The target is a Bet v I/Major latex protein domain-containing protein from Capsicum.

Target sequence: MRGMKGEILLNMPAEKAWEMYRDNDIISKINPQMLAKAEYVQGDGEPGSLRCFHLGPALSNYVKQSIEKIEKVEEGRLVTYQVIDGDLRKMYNPYIVTFSFIPVQGNSNQCVAEWKAEYEPIAPAIPTPEKARDAALSFLKSFG

Starting antibody Fv, numbered sequentially along each chain: VH: EVKLLESGPGLVAPSESLSITCTISGFGISYVAFSWIRQPPGKGLEWLGVIWKDGSGAFNSLFKSRLSITRDNSKSQVFLEMDSLQTDDTAMYYCAKVRRKVGMKYWGQGTSVTVSS VL: EIVMTQSPKFMSTSIGDRVNITCKATQNVGNGVTWYQQKPGQSPQALIFLASKLFTGVPARFTGSGSGTDFTLTINNVKSEDLADYFCLQVNTTVMTFGSGTKLEIK

This is the structural model for those sequences.
């Protein structure tokens, strides 16, 4: 199992970033060029729920959609999901992502947003998921 | 772990005021909305009001004139105050986390309030 | 404010039956209805949101339907643990409104 991670500083409290990330209506409106729609096709966002991300025009030549099973939620801190269908599943199996929002010590108006992936390419020619990391970080930057 | 816990006086005399505290643990509340709900013994659920992240609220019109909901984000607490209690205000009082388009999924266990002389 | 009229107020049924509980709103609430189950001595537990979507962990024998003003909670293949009170809640407006409740008893 291989790993990759990235992080970005956000100029907002971790609590705010968390509430924005967990609200499918909010994240569907932040940057439609990258993420056109997020929705739960089953469940309400707790572990066992299925979420569909429909990627926007900026990313659709790479990934059009991703079906994600929510595996773990630590309220206000992190969510872990496994991609179970969609274009990323055609390249990586497993493909497990964790988003985390970490308060900055001494500055309650900032947080670190972290993207982490655990993955196995389905074939040797499949590149590491740097493009997915860069897309995720660019999207997180759109939070403000 | 997400937890909401109501704490109230238990017994209140008629015409006096009620104050209940909802203490939240497991997450920060600065960007979260909360509702208060009550249930008289053997009866249905009555929604009392909501407090939004900015401290503004909306209230059930039947209770609006004697009801106040406030919050202290630094203490992770939400407060219900109700004036001029009568015996028919006897109920279990609940706080709950509010989600847009969903309502209330996470409820406290409730605190019982009896209004009696 | 929107009134939610719930029926029946009381229902007695047998294990294995199908049960329908209805809520009617005085105004159009879109799909903004959430259904709750409350077992004796417990806090309410959420079953259905957006009229028809199951909360995580809720058995598939619970289903919800309707839009606008008429909403139905259906319990398929009733089990003994379904003995409870059931409530609808409209969440389409800032002031939320519960239905009056339905007591379900198992014969």
């Amino acid at each position: 199992m291989r790993g990759m991670k990235g992080e970005i500083l956000l100029n907002m409290p971790a609590e705010k970033a968390w509430e924005m990330y967990r609200d499918n209506d909010i994240i569907s409106k932040i940057n439609p060029q990258m993420l056109a729609k997020a929705e739960y096709v089953q469940g309400d966002g707790e572990p066992g729920s299925l979420r569909c991300f429909h990627l926007g025009p900026a990313l659709s030549n790479y990934v059009k959609q991703s079906i994600e099973k929510i595996e773990k939620v630590e309220e206000g801190r992190l969510v872990t999901y496994q991609v179970i269908d969609g274009d990323l599943r055609k390249m990586y199996n497993p493909y497990i992502v964790t988003f985390s929002f970490i308060p900055v010590q001494g500055n309650s108006n900032q947080c670190v947003a972290e993207w982490k992936a655990e993955y196995e390419p389905i074939a040797p020619a499949i590149p590491t998921p740097e493009k997915a990391r860069d897309a995720a970080l660019s999207f997180l930057k759109s939070f403000g | 772990e997400v937890k909401l816990l109501e704490s109230g006086p238990g017994l209140v005399a008629p015409s006096e005021s009620l104050s209940i505290t909802c203490t939240i643990s497991g997450f920060g509340i600065s960007y979260v909305a909360f509702s208060w709900i009550r249930q008289p013994p053997g009866k249905g659920l009555e929604w009392l009001g909501v407090i939004w992240k900015d401290g503004s609220g909306a209230f059930n019109s039947l209770f609006k004139s004697r009801l106040s909901i406030t919050r202290d984000n630094s203490k992770s607490q939400v407060f219900l105050e109700m004036d001029s209690l009568q015996t028919d205000d006897t109920a279990m009082y609940y706080c709950a986390k509010v989600r847009r388009k969903v309502g209330m999924k996470y409820w406290g266990q409730g605190t019982s309030v009896t209004v009696s002389s | 404010e929107i009134v939610m009229t719930q029926s029946p107020k009381f229902m007695s049924t047998s294990i294995g039956d199908r049960v329908n509980i209805t809520c009617k709103a005085t105004q159009n609430v879109g799909n903004g209805v959430t259904w709750y189950q409350q077992k004796p001595g417990q806090s309410p537990q959420a079953l259905i949101f957006l009229a028809s979507k199951l909360f995580t962990g809720v058995p598939a024998r619970f289903t919800g339907s309707g839009s606008g003003t008429d909403f139905t909670l259906t319990i398929n293949n009733v089990k003994s643990e379904d003995l409870a009170d059931y409530f609808c809640l409209q969440v389409n407006t800032t002031v939320m409104t519960f239905g009056s409740g339905t007591k379900l008893e198992i014969k």

All structures and outcomes here are computed rather than measured.

## Design 1

If heavy-chain S30A and light-chain T94S are made, would you predict a stronger or weaker binder?

Result: Weaker, by prediction. In CDR-H1, Ser30 hydrogen-bonds to target Glu15 through both backbone and side chain. Alanine lacks the hydroxyl and only grazes Glu15, while heavy-chain Val32 loses its packing against target Glu19. Light-chain position 94 has no lasting contact either way, so S30A is the likelier cause.

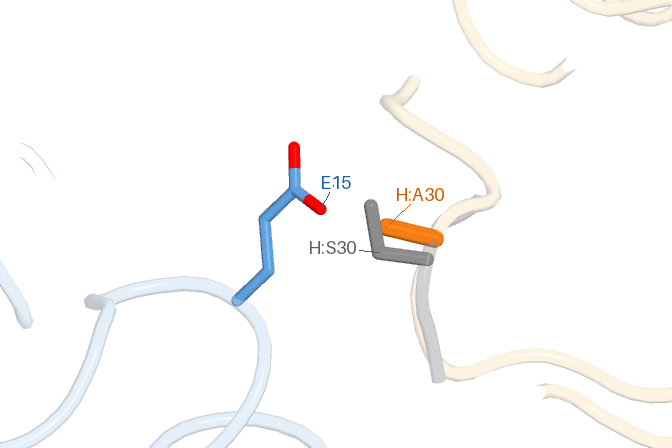
Heavy-chain S30A beside target Glu15, with the old side chain gray, the new one orange and the target blue. Only one of the repeated predictions is pictured each time, with dashes for its possible hydrogen bonds; the description keeps to bonds found in a majority of the models.

## Design 2

Would heavy-chain G26S with light-chain L54F be a gain or a loss for binding?

Result: A predicted loss. Heavy-chain Gly26 originally brushes target Glu75, and light-chain Leu54 brushes target Gly43 and Asp44. The variant cannot be placed reliably, so contacts cannot explain the loss.

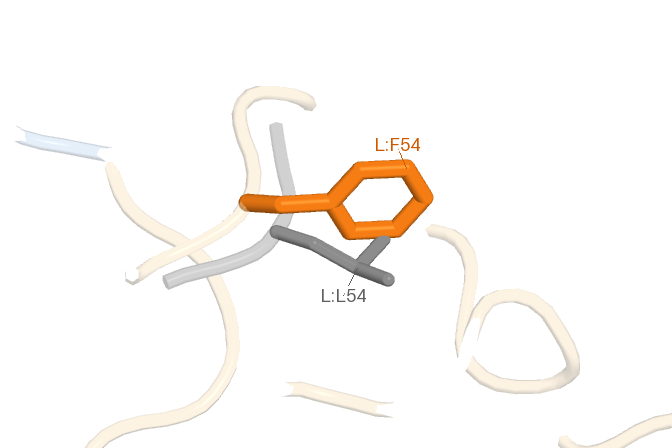
Light-chain L54F, with no target residue near enough to appear.

## Design 3

Do heavy-chain I29L and K101D compromise binding?

Result: Yes, predicted binding is severely compromised. Ile29 hardly meets target Glu15, but Lys101 in CDR-H3 forms a salt bridge with target Asp25. An aspartate would face a like charge, which may explain why no dependable binding arrangement emerges.

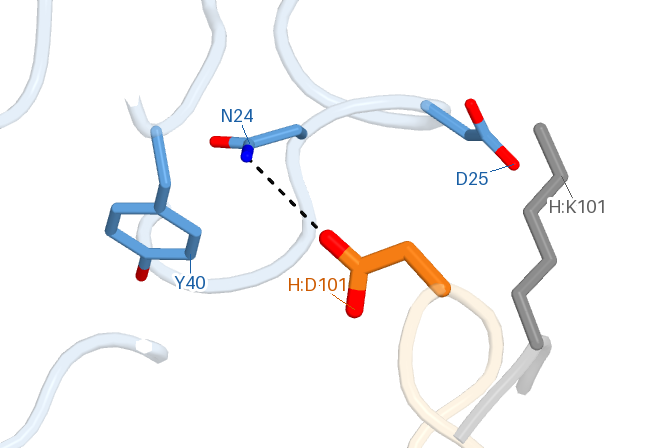
Heavy-chain K101D with target Asn24, Asp25 and Tyr40.

## Design 4

Will heavy-chain V102F let the binder engage the target more strongly?

Result: Yes, more strongly, as modelled. Val102 in CDR-H3 makes no consistent contact, whereas phenylalanine rests against target Asp44. The larger ring probably reaches surface that valine cannot. This design replaces the starting antibody as the template for further mutations.

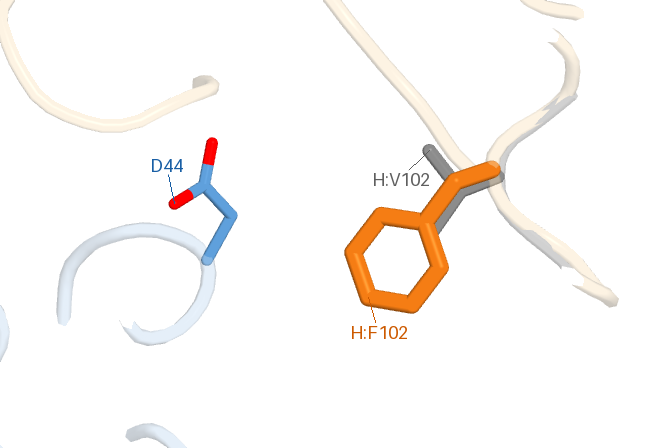
Heavy-chain V102F beside target Asp44.

## Design 5

How do heavy-chain G26N and F27K affect the binder compared with the template?

Result: It is predicted to underperform by a wide margin. In CDR-H1, Phe27 lies against target Glu75, which Gly26 only skims. Lysine might seem a natural partner for glutamate, yet the variant's placement becomes uncertain. The ring or the flexible glycine may help shape this loop.

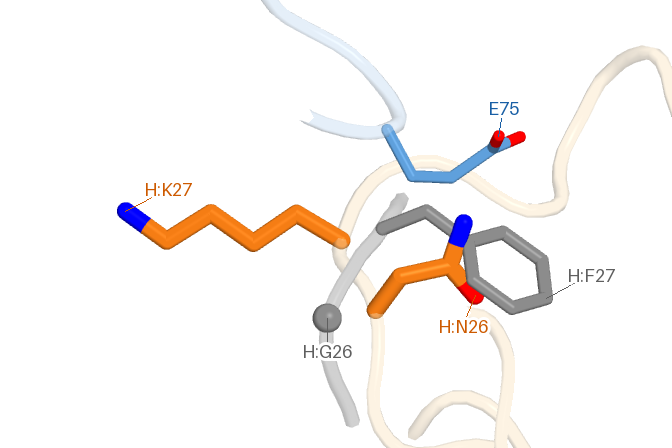
Heavy-chain F27K and G26N near target Glu75.

## Design 6

Where does a variant with heavy-chain K53D and light-chain L54N stand relative to the template?

Result: Ahead in predicted binding, and it becomes the template. Heavy-chain position 53, in CDR-H2, has no stable contact before or after. In CDR-L2, Leu54 grazes target Gly43 and Asp44, and asparagine grazes only Gly43. These contacts do not explain the gain, and neither mutation can be credited alone.

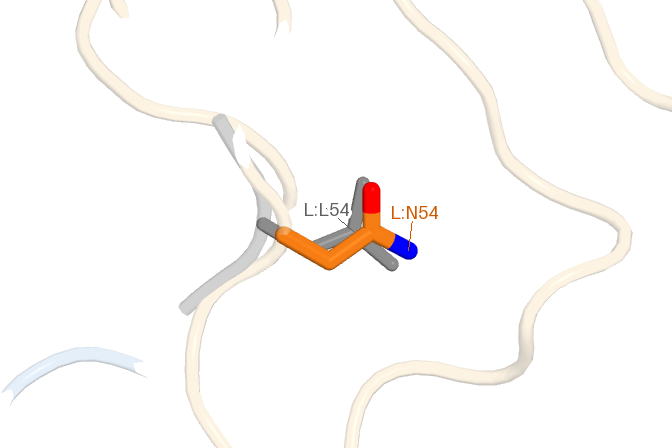
Light-chain L54N, with no target residue within drawing range.

## Design 7

With heavy-chain R99F and light-chain T56I, would you expect a stronger or weaker binder?

Result: Much weaker, by prediction. Heavy-chain Arg99 hydrogen-bonds to the backbone of target Asp44. Light-chain Thr56 hydrogen-bonds to target Asp44 and Ser49 and sits against Glu46. Neither nonpolar replacement can form side-chain hydrogen bonds, a plausible reason why the variant has no convincing fit.

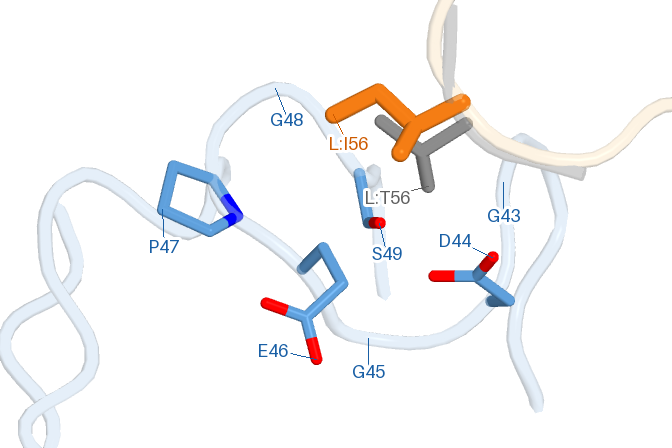
Light-chain T56I, overlaid on the template's pose, beside target Gly43 through Ser49.

## Design 8

Would heavy-chain G26R plus K101N be a gain or a loss?

Result: A loss in computed binding. Arg26, like the glycine before it, scarcely reaches target Glu75. Asn101 keeps hold of target Asp25, but through a hydrogen bond instead of a salt bridge. Losing the charge attraction probably contributes.

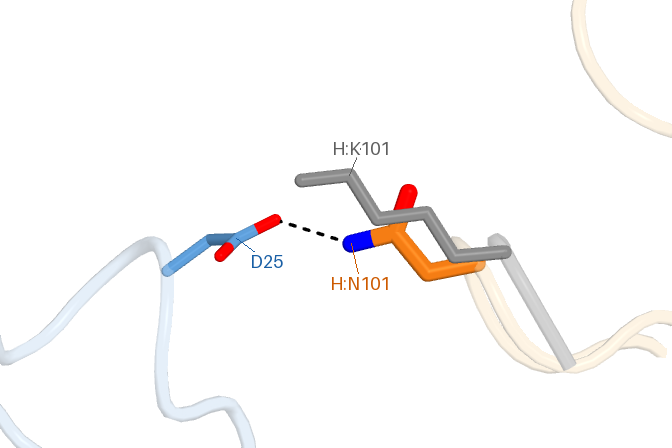
Heavy-chain K101N beside target Asp25.

## Design 9

Do light-chain V91L and M96F compromise binding?

Result: They don't; they are predicted to strengthen it, and both join the template. Neither CDR-L3 position holds a contact with the target before or after, but heavy-chain Phe102 now also packs against target Tyr40. The bulkier residues may act indirectly by positioning CDR-H3.

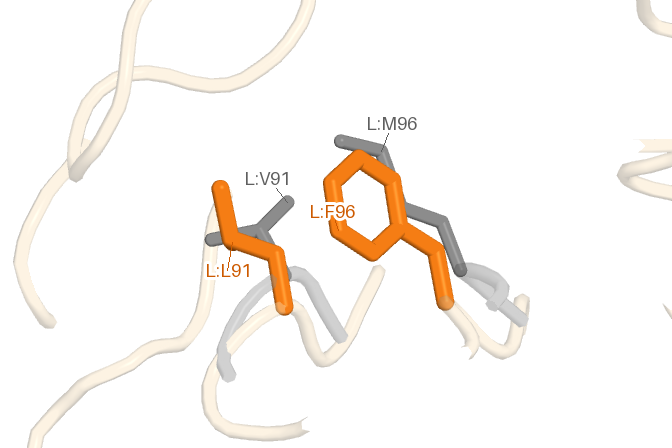
Light-chain V91L and M96F, with no target residue close enough to show.

## Design 10

Will light-chain N54Y and T56S let the binder engage more strongly?

Result: No, far less strongly, as modelled. Tyr54 gains a backbone-to-backbone hydrogen bond with target Gly43. Ser56 still bonds to target Asp44 and Ser49, but loses threonine's bond to the Asp44 backbone and its packing against Glu46. Threonine's methyl group may supply that packing and orient the hydroxyl, though tyrosine could share the blame.

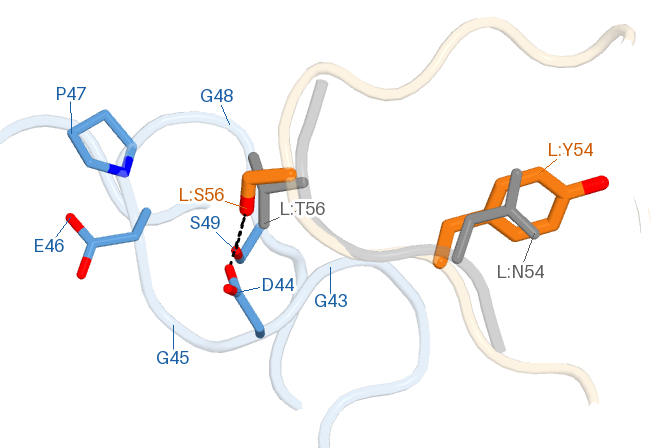
Light-chain T56S and N54Y along target Gly43 through Ser49.

## Design 11

How does the binder compare with the template after heavy-chain Y31S and Y106T?

Result: It is expected to fall far short. Tyr31 in CDR-H1 spreads across Glu15, Lys16 and Glu19 on a target helix, while serine reaches only Glu15. Tyr106 in CDR-H3 hydrogen-bonds to target Glu46, a contact threonine loses. Both replacements keep a hydroxyl, suggesting that tyrosine's reach and broad ring matter.

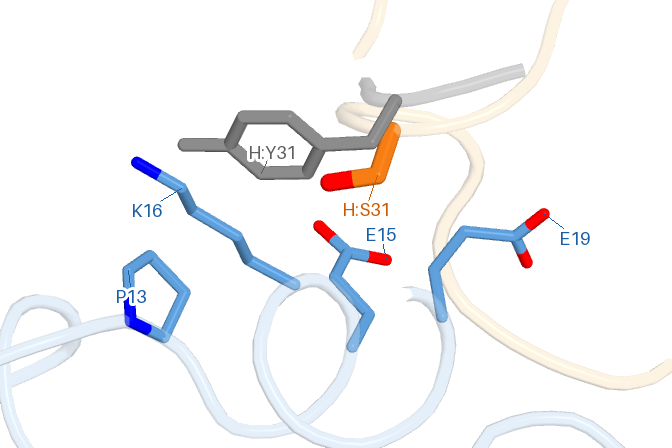
Heavy-chain Y31S with target Pro13, Glu15, Lys16 and Glu19.

## Design 12

Where does the heavy-chain G28R variant stand relative to the template?

Result: About level in predicted binding, so the template stays. Gly28 has only a glancing contact with target Glu15, whereas arginine packs against it and forms a salt bridge. However, heavy-chain Ser30 loses its backbone hydrogen bond to that glutamate, so the changes may cancel.

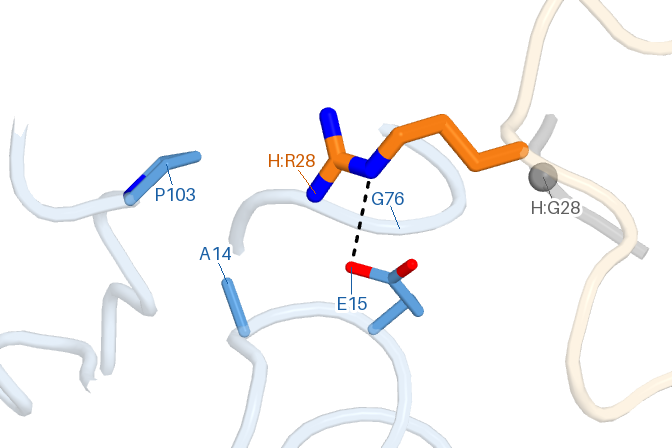
Heavy-chain G28R with target Ala14, Glu15, Gly76 and Pro103.

## Design 13

If heavy-chain K101R and F102R are made, would you call the binder stronger or weaker?

Result: Much weaker, according to the prediction. Arg101 retains the salt bridge to target Asp25 but not lysine's packing there. Arg102 also pairs with Asp25, giving up phenylalanine's contacts with target Tyr40 and Asp44. Extra positive charge apparently cannot replace the lost packing.

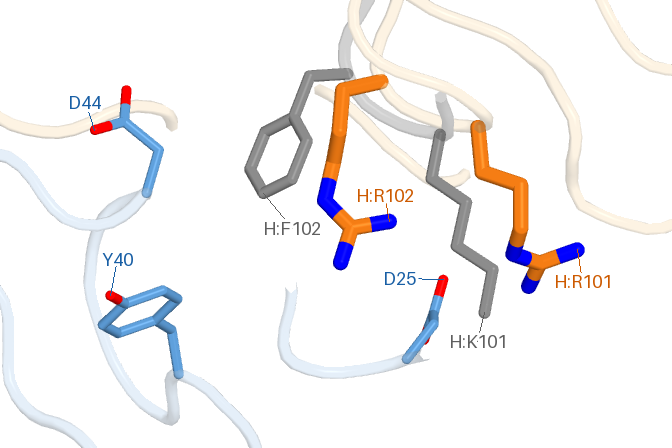
Heavy-chain F102R and K101R with target Asp25, Tyr40 and Asp44.

## Design 14

Would light-chain N54Q be a gain or a loss for binding?

Result: Neither; predicted binding is comparable, and the template keeps asparagine. Both amides only brush target Gly43, so glutamine's added length seems to offer nothing.

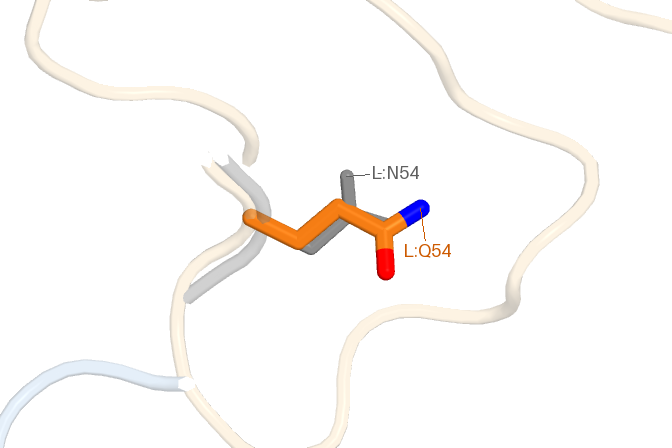
Light-chain N54Q, with no target residue near enough to include.

## Design 15

Does heavy-chain K97N compromise binding?

Result: Yes, computed binding suffers greatly. Lys97, at the base of CDR-H3, forms a salt bridge with target Glu75 that the shorter, neutral asparagine loses. Other heavy-chain contacts shift too: Arg99 leaves the target's Asp44 backbone for salt bridges with Glu19 and Glu75, Lys105 meets target Glu46, and Phe102 parts from target Tyr40. Lys97 therefore appears to anchor the loop's arrangement.

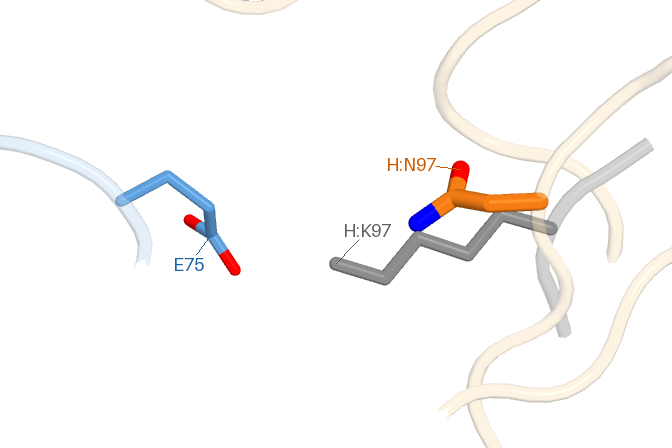
Heavy-chain K97N near target Glu75.

## Design 16

Will heavy-chain S30I and F102N let the binder hold the target more strongly?

Result: No, the predicted hold is far weaker. In the template, the Ser30 backbone bonds to target Glu15, and Phe102 lies against target Tyr40 and Asp44. The variant cannot be positioned with confidence. Losing the ring may contribute, as may the bulk of isoleucine.

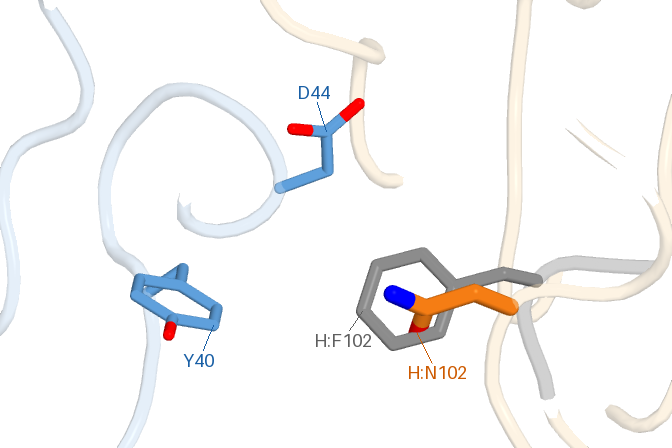
Heavy-chain F102N with target Tyr40 and Asp44.

## What the predictions favor

The best overall is Design 9, predicted to bind far better than the starting antibody. It carries heavy-chain K53D and V102F with light-chain L54N, V91L and M96F.

Final sequence: VH: EVKLLESGPGLVAPSESLSITCTISGFGISYVAFSWIRQPPGKGLEWLGVIWDDGSGAFNSLFKSRLSITRDNSKSQVFLEMDSLQTDDTAMYYCAKVRRKFGMKYWGQGTSVTVSS VL: EIVMTQSPKFMSTSIGDRVNITCKATQNVGNGVTWYQQKPGQSPQALIFLASKNFTGVPARFTGSGSGTDFTLTINNVKSEDLADYFCLQLNTTVFTFGSGTKLEIK

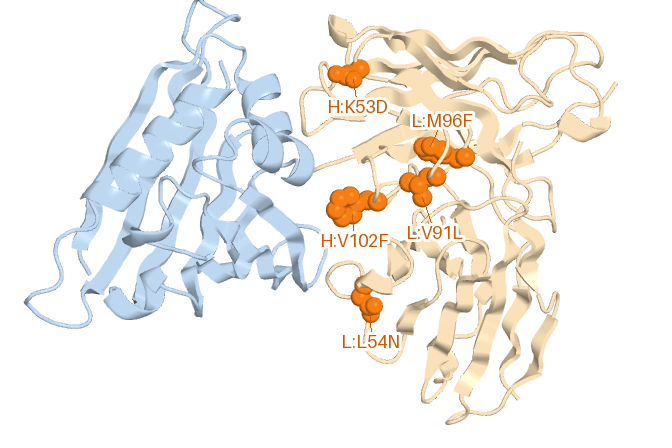
The final complex, with the target pale blue, the binder pale orange and the side chains that differ from the start as orange spheres.

Against this acidic site, the predictions favor well-placed positive residues in CDR-H3: Lys97 for target Glu75, Lys101 for target Asp25, and Arg99 and Lys105 for target Asp44. They also favor heavy-chain aromatics: Phe27 against target Glu75, Tyr31 across the helix, Phe102 against target Tyr40 and Asp44, and Tyr106 reaching target Glu46.

Small polar residues suit heavy-chain position 30, where serine meets target Glu15, and light-chain position 56, where threonine both bonds and packs along the target's Asp44 loop. Light-chain Phe49 and Phe55 also line that loop but are untested, while the larger Leu91 and Phe96 together seem to help indirectly.

The predictions disfavor removing or reversing the lysine charges, replacing contacting rings with small or charged residues, and swapping hydrogen-bonding side chains for nonpolar ones. The evidence is clearest for heavy-chain Lys97 and Phe102, whose effects are isolated by single mutations. A new salt bridge brings no predicted gain here when it comes at the cost of existing contacts.